The starting design was a 91-residue minibinder directed at an AraC-like DNA-binding protein from unclassified Parabacteroides.

Target sequence, possibly a single domain of the protein: MSEMLQVKKLRHWLENDKAYLRKDLRLTDASEVIPVNRTYLSRIFNNHFKCSFSACLLKYRLEESKRLLVEHPEMMVREVALQSGFRTQATFFHAFRQYEQTTPAQYRRSHFQRMNRI

Starting binder sequence: SVEEALAFNRRFLKRLRKIQKNPKYEFDDEDEDETRDAIGRLEYFIQKYPESELAREMKSLLYQIQKVFPPLLERRRRRRRGDDDDDDDDD

This is the structural model for those sequences.
């Protein structure tokens, strides 16, 4: 299996299968997709995804949370956190503030106009 | 759905009342954000679906949350002052 095909399978696993929603997902779980060791998996993520595995997961999870905040106004922030793959609301809240420079509630409120476009 | 929004907010109000009854609970920045989000979501649904039978219930929930929230914010502010201690003496 070529490295290009391995990257394609890993990207599909993350983006299409939404593996990032699994709260306990670890780098070695990528062996479900390509049967290679941890060192090789780490190299693929750094070289082709341009981030560590944990940083990539956080990126995917935060993007999912932003989608949920806007598209699902019925959903509490605590539920958005869990549905985005975060184990706790506290971890979600702190990560969201750090990376988005605003809180989940403020983010949702600033996008009320988008929420009305349905 | 509007019914899902009601269900979530009923549970949230119940949680706020438990917090209010437990003076040792530390109402923090995360709790404040979640409460502001609940208020905003209720306002959104009331405005979007004003004719719904459920809108009346949402207005009742909104009122009740808005009654509970200010005391919890004040409790948080008092604890933050207590944690910092006044600078009146430190020999």
């Amino acid at each position: 299996m070529s490295e290009m095909l391995q990257v394609k399978k890993l990207r599909h696993w993350l983006e299409n299968d939404k593996a990032y929603l699994r709260k306990d997902l670890r780098l070695t779980d990528a062996s479900e997709v390509i049967p290679v060791n941890r060192t090789y998996l780490s190299r693929i993520f750094n070289n082709h995804f341009k981030c560590s595995f944990s940083a990539c997961l956080l990126k995917y999870r935060l993007e999912e949370s932003k989608r949920l905040l806007v598209e699902h106004p019925e959903m509490m922030v605590r539920e958005v956190a869990l549905q985005s793959g975060f184990r706790t609301q506290a971890t979600f809240f702190h990560a969201f503030r750090q990376y988005e420079q605003t809180t989940p509630a403020q983010y949702r409120r600033s996008h009320f106009q988008r929420m009305n476009r349905i | 759905s509007v019914e899902e929004a009601l269900a979530f907010n009923r549970r949230f109000l119940k949680r706020l009342r438990k917090i209010q009854k437990n003076p040792k609970y530390e109402f923090d920045d995360e709790d404040e954000d979640e409460t502001r989000d609940a208020i905003g979501r209720l306002e959104y649904f009331i405005q979007k679906y004003p004719e719904s039978e459920l809108a009346r219930e949402m207005k009742s929930l909104l009122y009740q949350i808005q009654k509970v929230f200010p005391p919890l914010l004040e409790r948080r502010r008092r604890r933050r002052r207590g944690d910092d201690d006044d600078d009146d003496d430190d020999d």

All structures and outcomes described here were computed, and none was checked by experiment.

Binder helix 2 supplied most of the interface. Its Asp29, Glu34 and Asp37 formed salt bridges with target Arg97, Arg78 and Arg108, respectively. Its Glu30 and Asp33 lay against target Phe93, while Arg41, Tyr44 and Phe45 gathered around target Pro73. From helix 1, Glu4, Ala5 and Phe8 met the target loop spanning Glu74 to Met76. Each mutant was made from, and compared with, the best design so far, called the incumbent.

## Asp37Asn

For the Asp37Asn mutant, predicted affinity fell sharply relative to the starting design. Asp37 had rested against target Val77 and Ala105 while pairing with Arg108. Asparagine kept the size but removed the charge, and the mutant could not be placed reliably on the target. The salt bridge was therefore probably an important anchor.

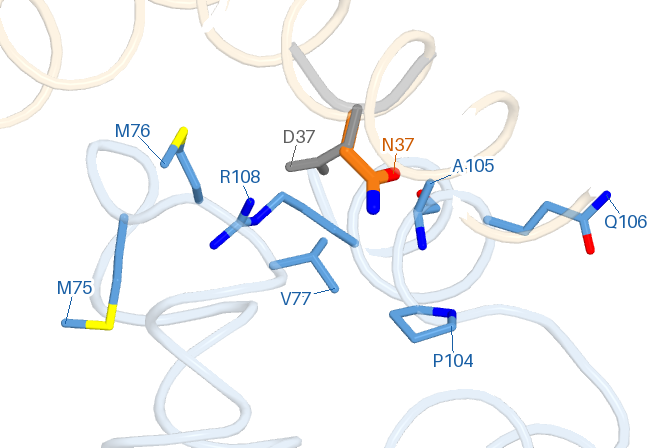
Asp37Asn overlaid on the earlier pose, with the old side chain gray, the new one orange, and target residues including Val77, Ala105 and Arg108 blue. Dashes in these pictures mark polar contacts in a single prediction; a bond that most other predictions lack is treated as absent in the text.

## Arg41Ser

Per the model, Arg41Ser probably left recognition of the target intact. Arginine had touched target Pro73, Met76 and Arg108, whereas serine reached only Met76. The binder shifted, and its Asp37 gained a hydrogen bond to the backbone of target Val77. Together with relief from repulsion by target Arg108, this may have offset the lost packing. Arg41 was retained.

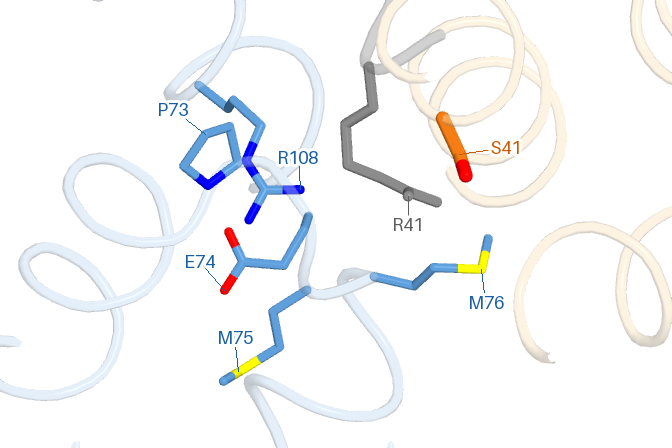
Arg41Ser beside target Pro73, Met76 and Arg108.

## Tyr44Ile

Tyr44Ile was predicted to strongly disfavor complex formation. Tyrosine had spanned target Pro73, Phe112 and Met115, but isoleucine held only Phe112. The neighboring binder Phe45 also lost touch with target Pro73 and Glu74. A shorter, branched side chain apparently could not cover this broad nonpolar patch.

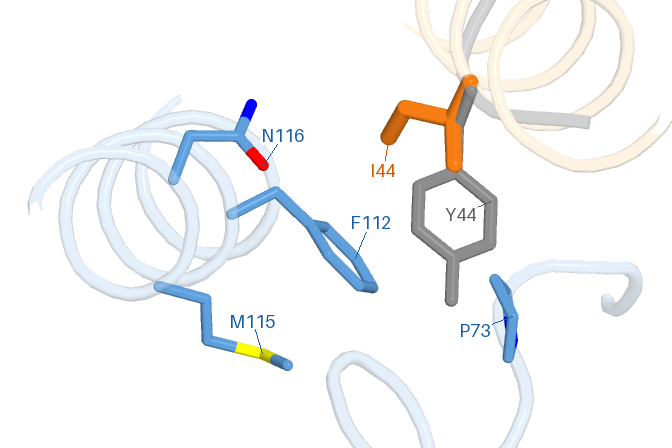
Tyr44Ile with target Pro73, Phe112 and Met115.

## Asp33Gln

Incorporating Asp33Gln greatly reduced modelled affinity. Asp33 had nestled among target Phe93, Thr103 and Ala105, hydrogen bonding to Thr103 and the Ala105 backbone. No dependable binding arrangement emerged with glutamine. Those bonds plausibly needed a short, charged acceptor, although the effects of length and charge could not be separated.

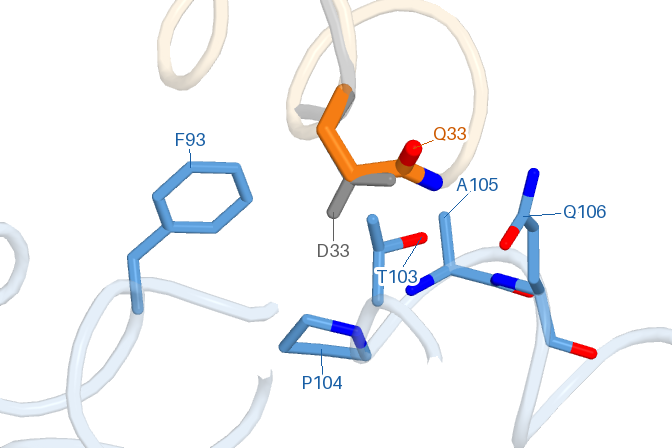
Asp33Gln overlaid on the earlier pose, near target Phe93, Thr103 and Ala105.

## Glu30Trp

For the Glu30Trp mutant, computed affinity rose. Glutamate had hydrogen bonded to target Gln89 and touched Ala90 and Phe93. Tryptophan spread across target Val77, Arg78, Gln89, Phe92 and Phe93, and binder Glu34 gained packing against Arg78. The large indole ring probably buried nonpolar surface that glutamate had left uncovered. This mutant became the incumbent.

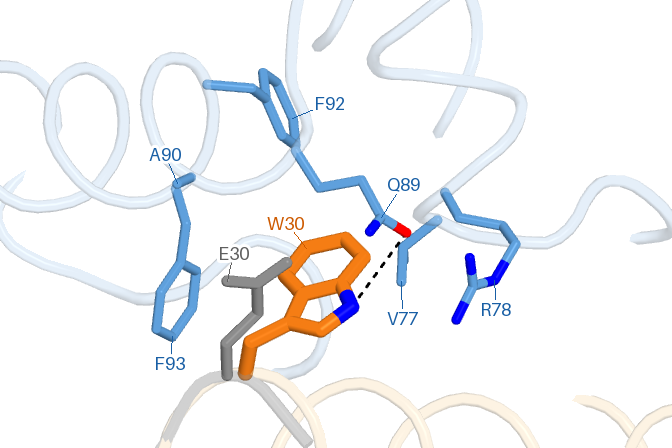
Glu30Trp among target Val77, Arg78, Gln89, Phe92 and Phe93.

## Gln47Lys

According to the model, Gln47Lys probably made no difference to recognition. Both side chains merely grazed target Asn116, so the added charge seemingly had little to act on. The incumbent stayed as it was.

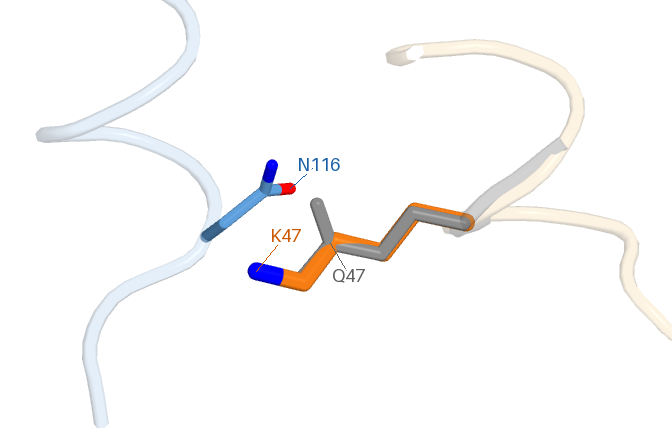
Gln47Lys near target Asn116.

## Gly40Arg

Gly40Arg likely disfavored complex formation, and the predicted penalty was large. Glycine had only brushed target Arg109 and Phe112, and with arginine the binder's placement became uncertain. A bulky, positive side chain may have crowded the interface and repelled target Arg109.

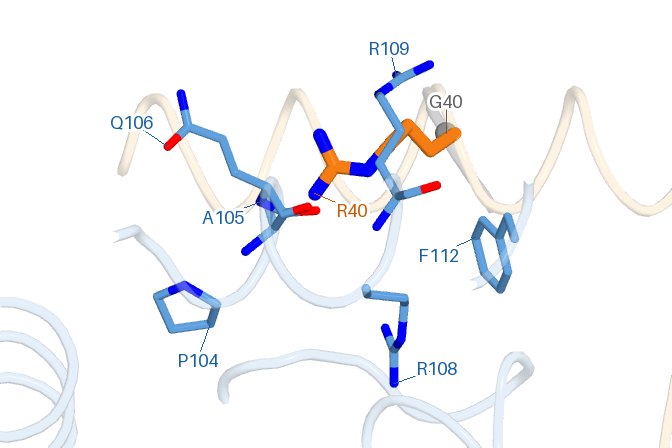
Gly40Arg overlaid on the earlier pose, facing target Arg108, Arg109 and Phe112.

## Glu43Gln

Incorporating Glu43Gln did not appreciably alter predicted affinity. In the incumbent, Glu43 formed a salt bridge with target Arg109, while glutamine found no lasting partner. Unlike the bridge made by binder Asp37, this one appeared dispensable. The replacement was not adopted.

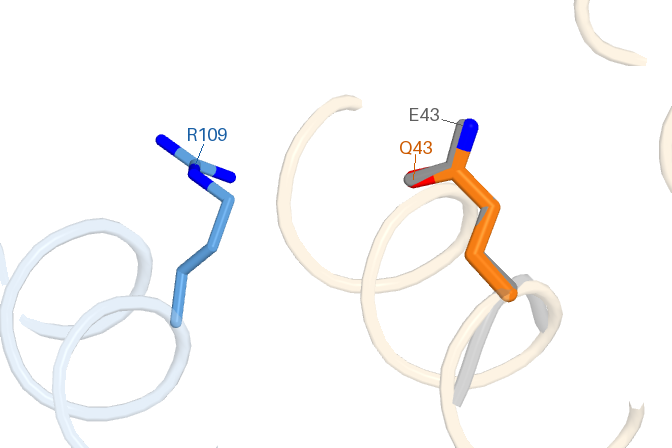
Glu43Gln beside target Arg109.

## Arg15Ile/Arg36Leu/Gln47Lys

For the Arg15Ile/Arg36Leu/Gln47Lys mutant, expected affinity rose above that of the incumbent. Arg15 had held a positive charge near target Arg78, whereas isoleucine packed against that residue. Position 36 traded a glancing contact with target Ala105 for one with Arg109, and position 47 still skimmed Asn116. Elsewhere, binder Arg11 gained contact with target Met76 and a salt bridge to Glu79, and binder Glu34 hydrogen bonded to the backbone of target Arg78.

Removing arginines opposite an arginine-rich surface may have eased repulsion, but no single replacement could be credited, and Gln47Lys alone had been neutral. All three joined Trp30 in the new incumbent.

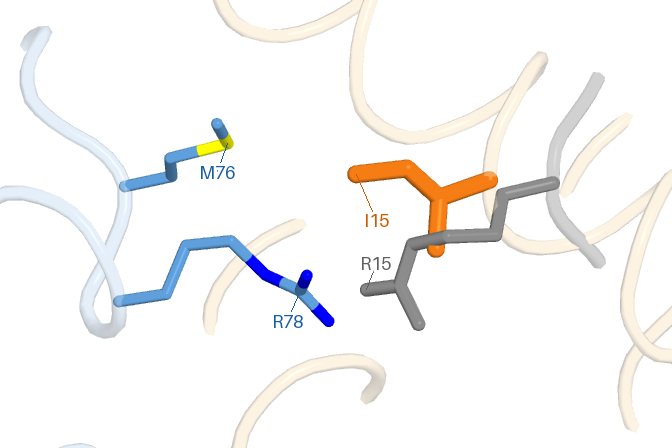
Arg15Ile with target Met76 and Arg78.

## Asp85Glu

Per the model, Asp85Glu probably left recognition unchanged. This position in binder helix 4 had no persistent contact with the target before or after, and the charge was conserved. Asp85 was kept.

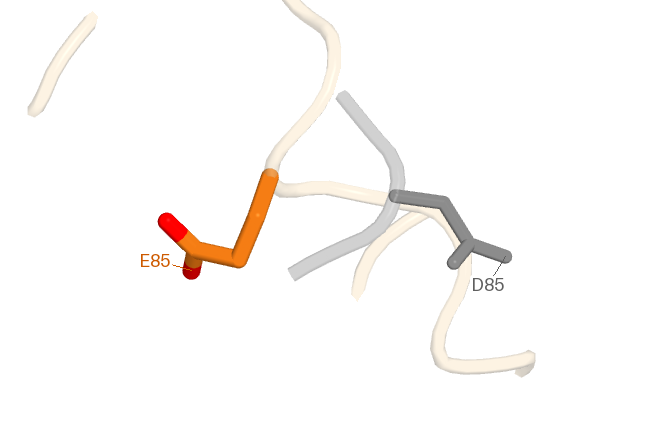
Asp85Glu, with no target residue near enough to show.

## Glu34Gln

Glu34Gln was predicted to leave complex formation essentially unaffected. Glutamate had engaged target Arg78 through packing, a salt bridge and a backbone hydrogen bond. Glutamine still hydrogen bonded to Arg78 and leaned on target Val77, while binder Glu43 gained a salt bridge with target Arg109. These contacts may have compensated for the lost charge. The incumbent stood.

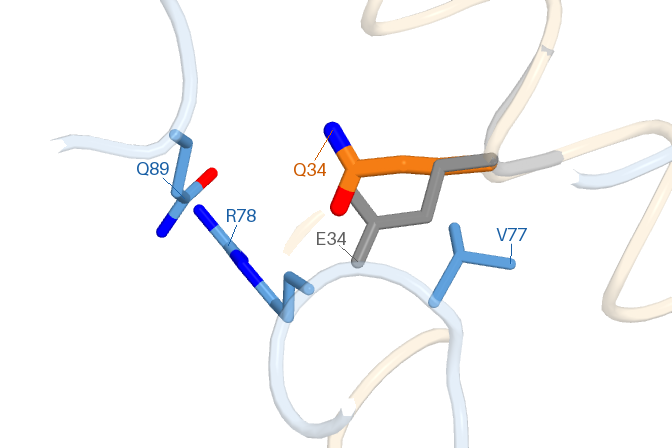
Glu34Gln near target Val77, Arg78 and Gln89.

## Gly40Asn

Introducing Gly40Asn cut computed affinity severely. Where glycine had scarcely reached target Phe112, asparagine hydrogen bonded to target Arg109 and the Ala105 backbone, and binder Leu36 gained packing nearby. However, binder Glu4 and Ala5 came away from target Glu74. Taken with Gly40Arg, this suggested that added bulk here disturbed the seating of the binder, even when local contacts looked attractive.

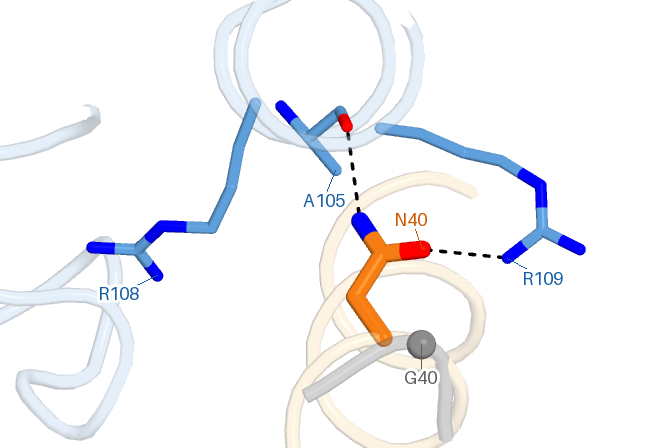
Gly40Asn facing target Ala105, Arg108 and Arg109.

## Tyr44Phe

For the Tyr44Phe mutant, modelled affinity stayed about level. Phenylalanine preserved tyrosine's contacts with target Pro73 and Phe112 and added Met115 and Asn116, while binder Arg41 lost contact with Phe112. Set beside Tyr44Ile, this implied that the ring mattered and the hydroxyl did not. Tyr44 remained.

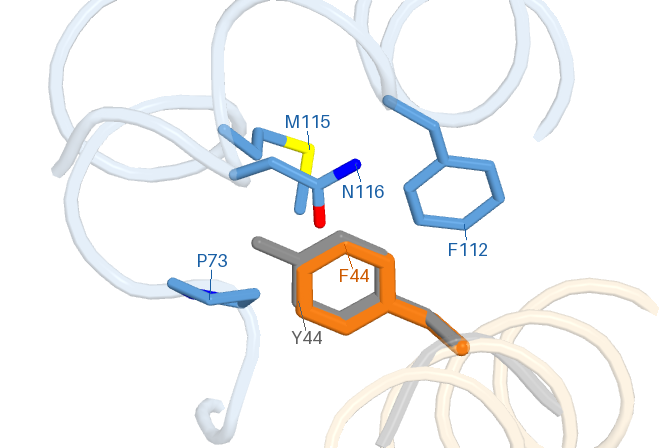
Tyr44Phe among target Pro73, Phe112, Met115 and Asn116.

## Lys14Ala

In the model, Lys14Ala probably neither helped nor hurt recognition. Neither residue at this helix 1 position engaged the target consistently. The salt bridge from binder Arg11 to target Glu79 disappeared, which suggested that it contributed little by itself. Lys14 was retained.

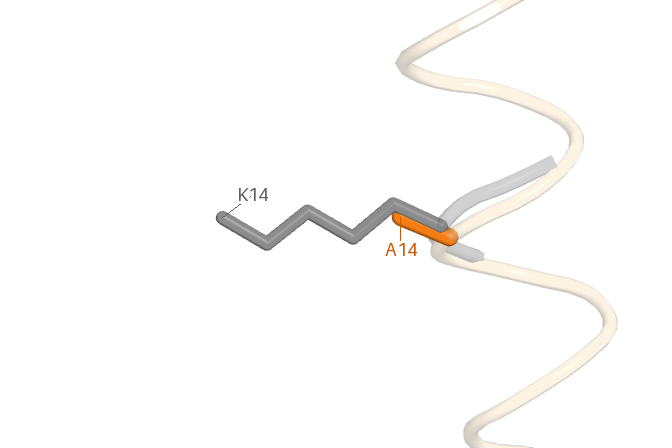
Lys14Ala, with no target residue within drawing range.

## Trp30Phe

Trp30Phe was expected to weigh heavily against complex formation. Phenylalanine still met target Gln89 and Phe93, but it lost Val77, Arg78 and Phe92, along with the hydrogen bond that the incumbent's tryptophan made to Gln89. The binder moved, and its Glu4 and Ala5 left target Glu74. Aromatic character alone seemed insufficient without the reach of the indole, and perhaps its hydrogen bond donor.

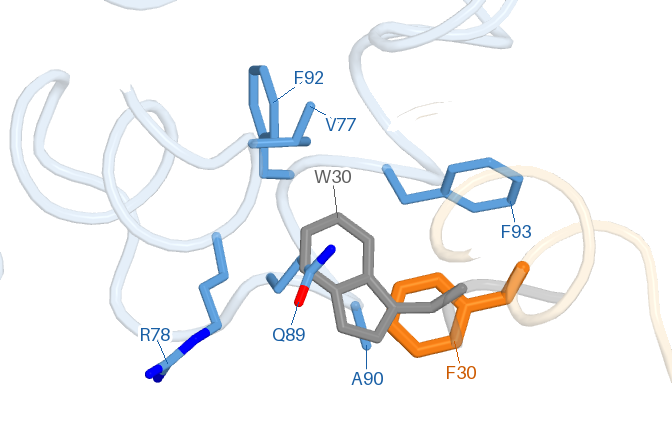
Trp30Phe with target Val77, Arg78, Gln89, Phe92 and Phe93.

## Arg11Asp/Trp30Glu/Tyr44Phe

Incorporating Arg11Asp/Trp30Glu/Tyr44Phe reduced predicted affinity. Asp11 gave up arginine's contacts with target Met76 and Glu79. Glu30 touched only target Ala90 and Phe93, and binder Ile15 parted from target Arg78. Phe44 made the same contacts as when it had been neutral alone. Losing tryptophan was a plausible cause, given the earlier mutants at position 30, but the share due to Arg11Asp was unresolved. None of these replacements was kept.

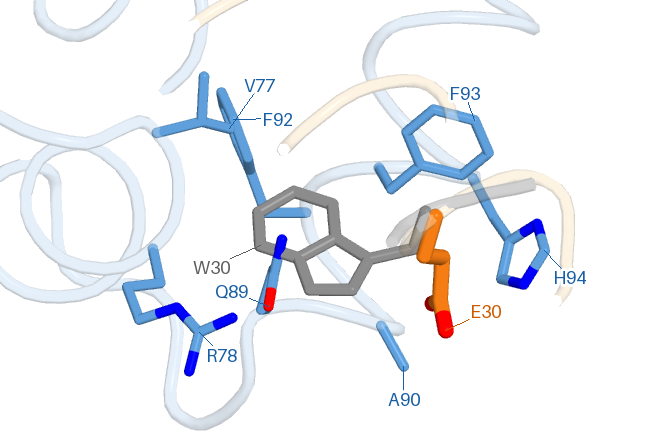
Trp30Glu near target Gln89, Ala90, Phe92 and Phe93.

## The final design and the target's preferences

The best design was Arg15Ile/Glu30Trp/Arg36Leu/Gln47Lys. It was predicted to bind far better than the starting design, through a confidently modelled interface.

Final binder sequence: SVEEALAFNRRFLKILRKIQKNPKYEFDDWDEDETLDAIGRLEYFIKKYPESELAREMKSLLYQIQKVFPPLLERRRRRRRGDDDDDDDDD

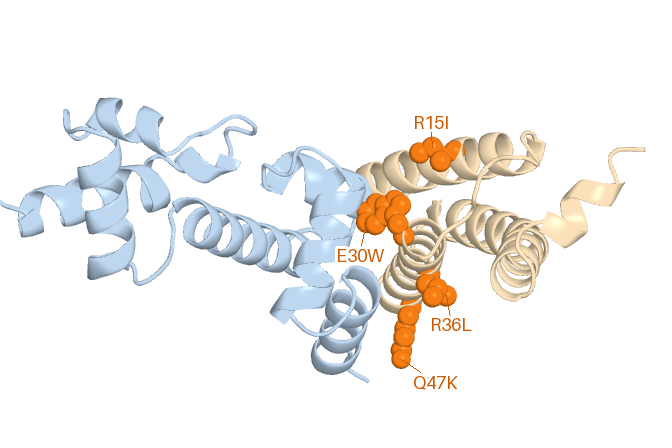
The final complex, with the target pale blue, the binder pale orange, and side chains that differ from the start shown as orange spheres.

The predictions favored an interface carried by binder helix 2. They called for tryptophan at position 30 to reach target Val77, Phe92 and Phe93, and for tyrosine or phenylalanine at 44 to cover target Pro73 and Phe112. Between these rings, they preferred aspartate at 33 for hydrogen bonding to target Thr103 and Ala105, aspartate at 37 for pairing with target Arg108, and glycine at 40. Nonpolar residues in place of binder Arg15 and Arg36 were favored as part of a combination.

Binder positions 14, 34, 41, 43, 47 and 85 tolerated the replacements tried. The changes to avoid, by these predictions, were a smaller residue at 30, an amide in place of aspartate at 33 or 37, added bulk at 40, and loss of the ring at 44.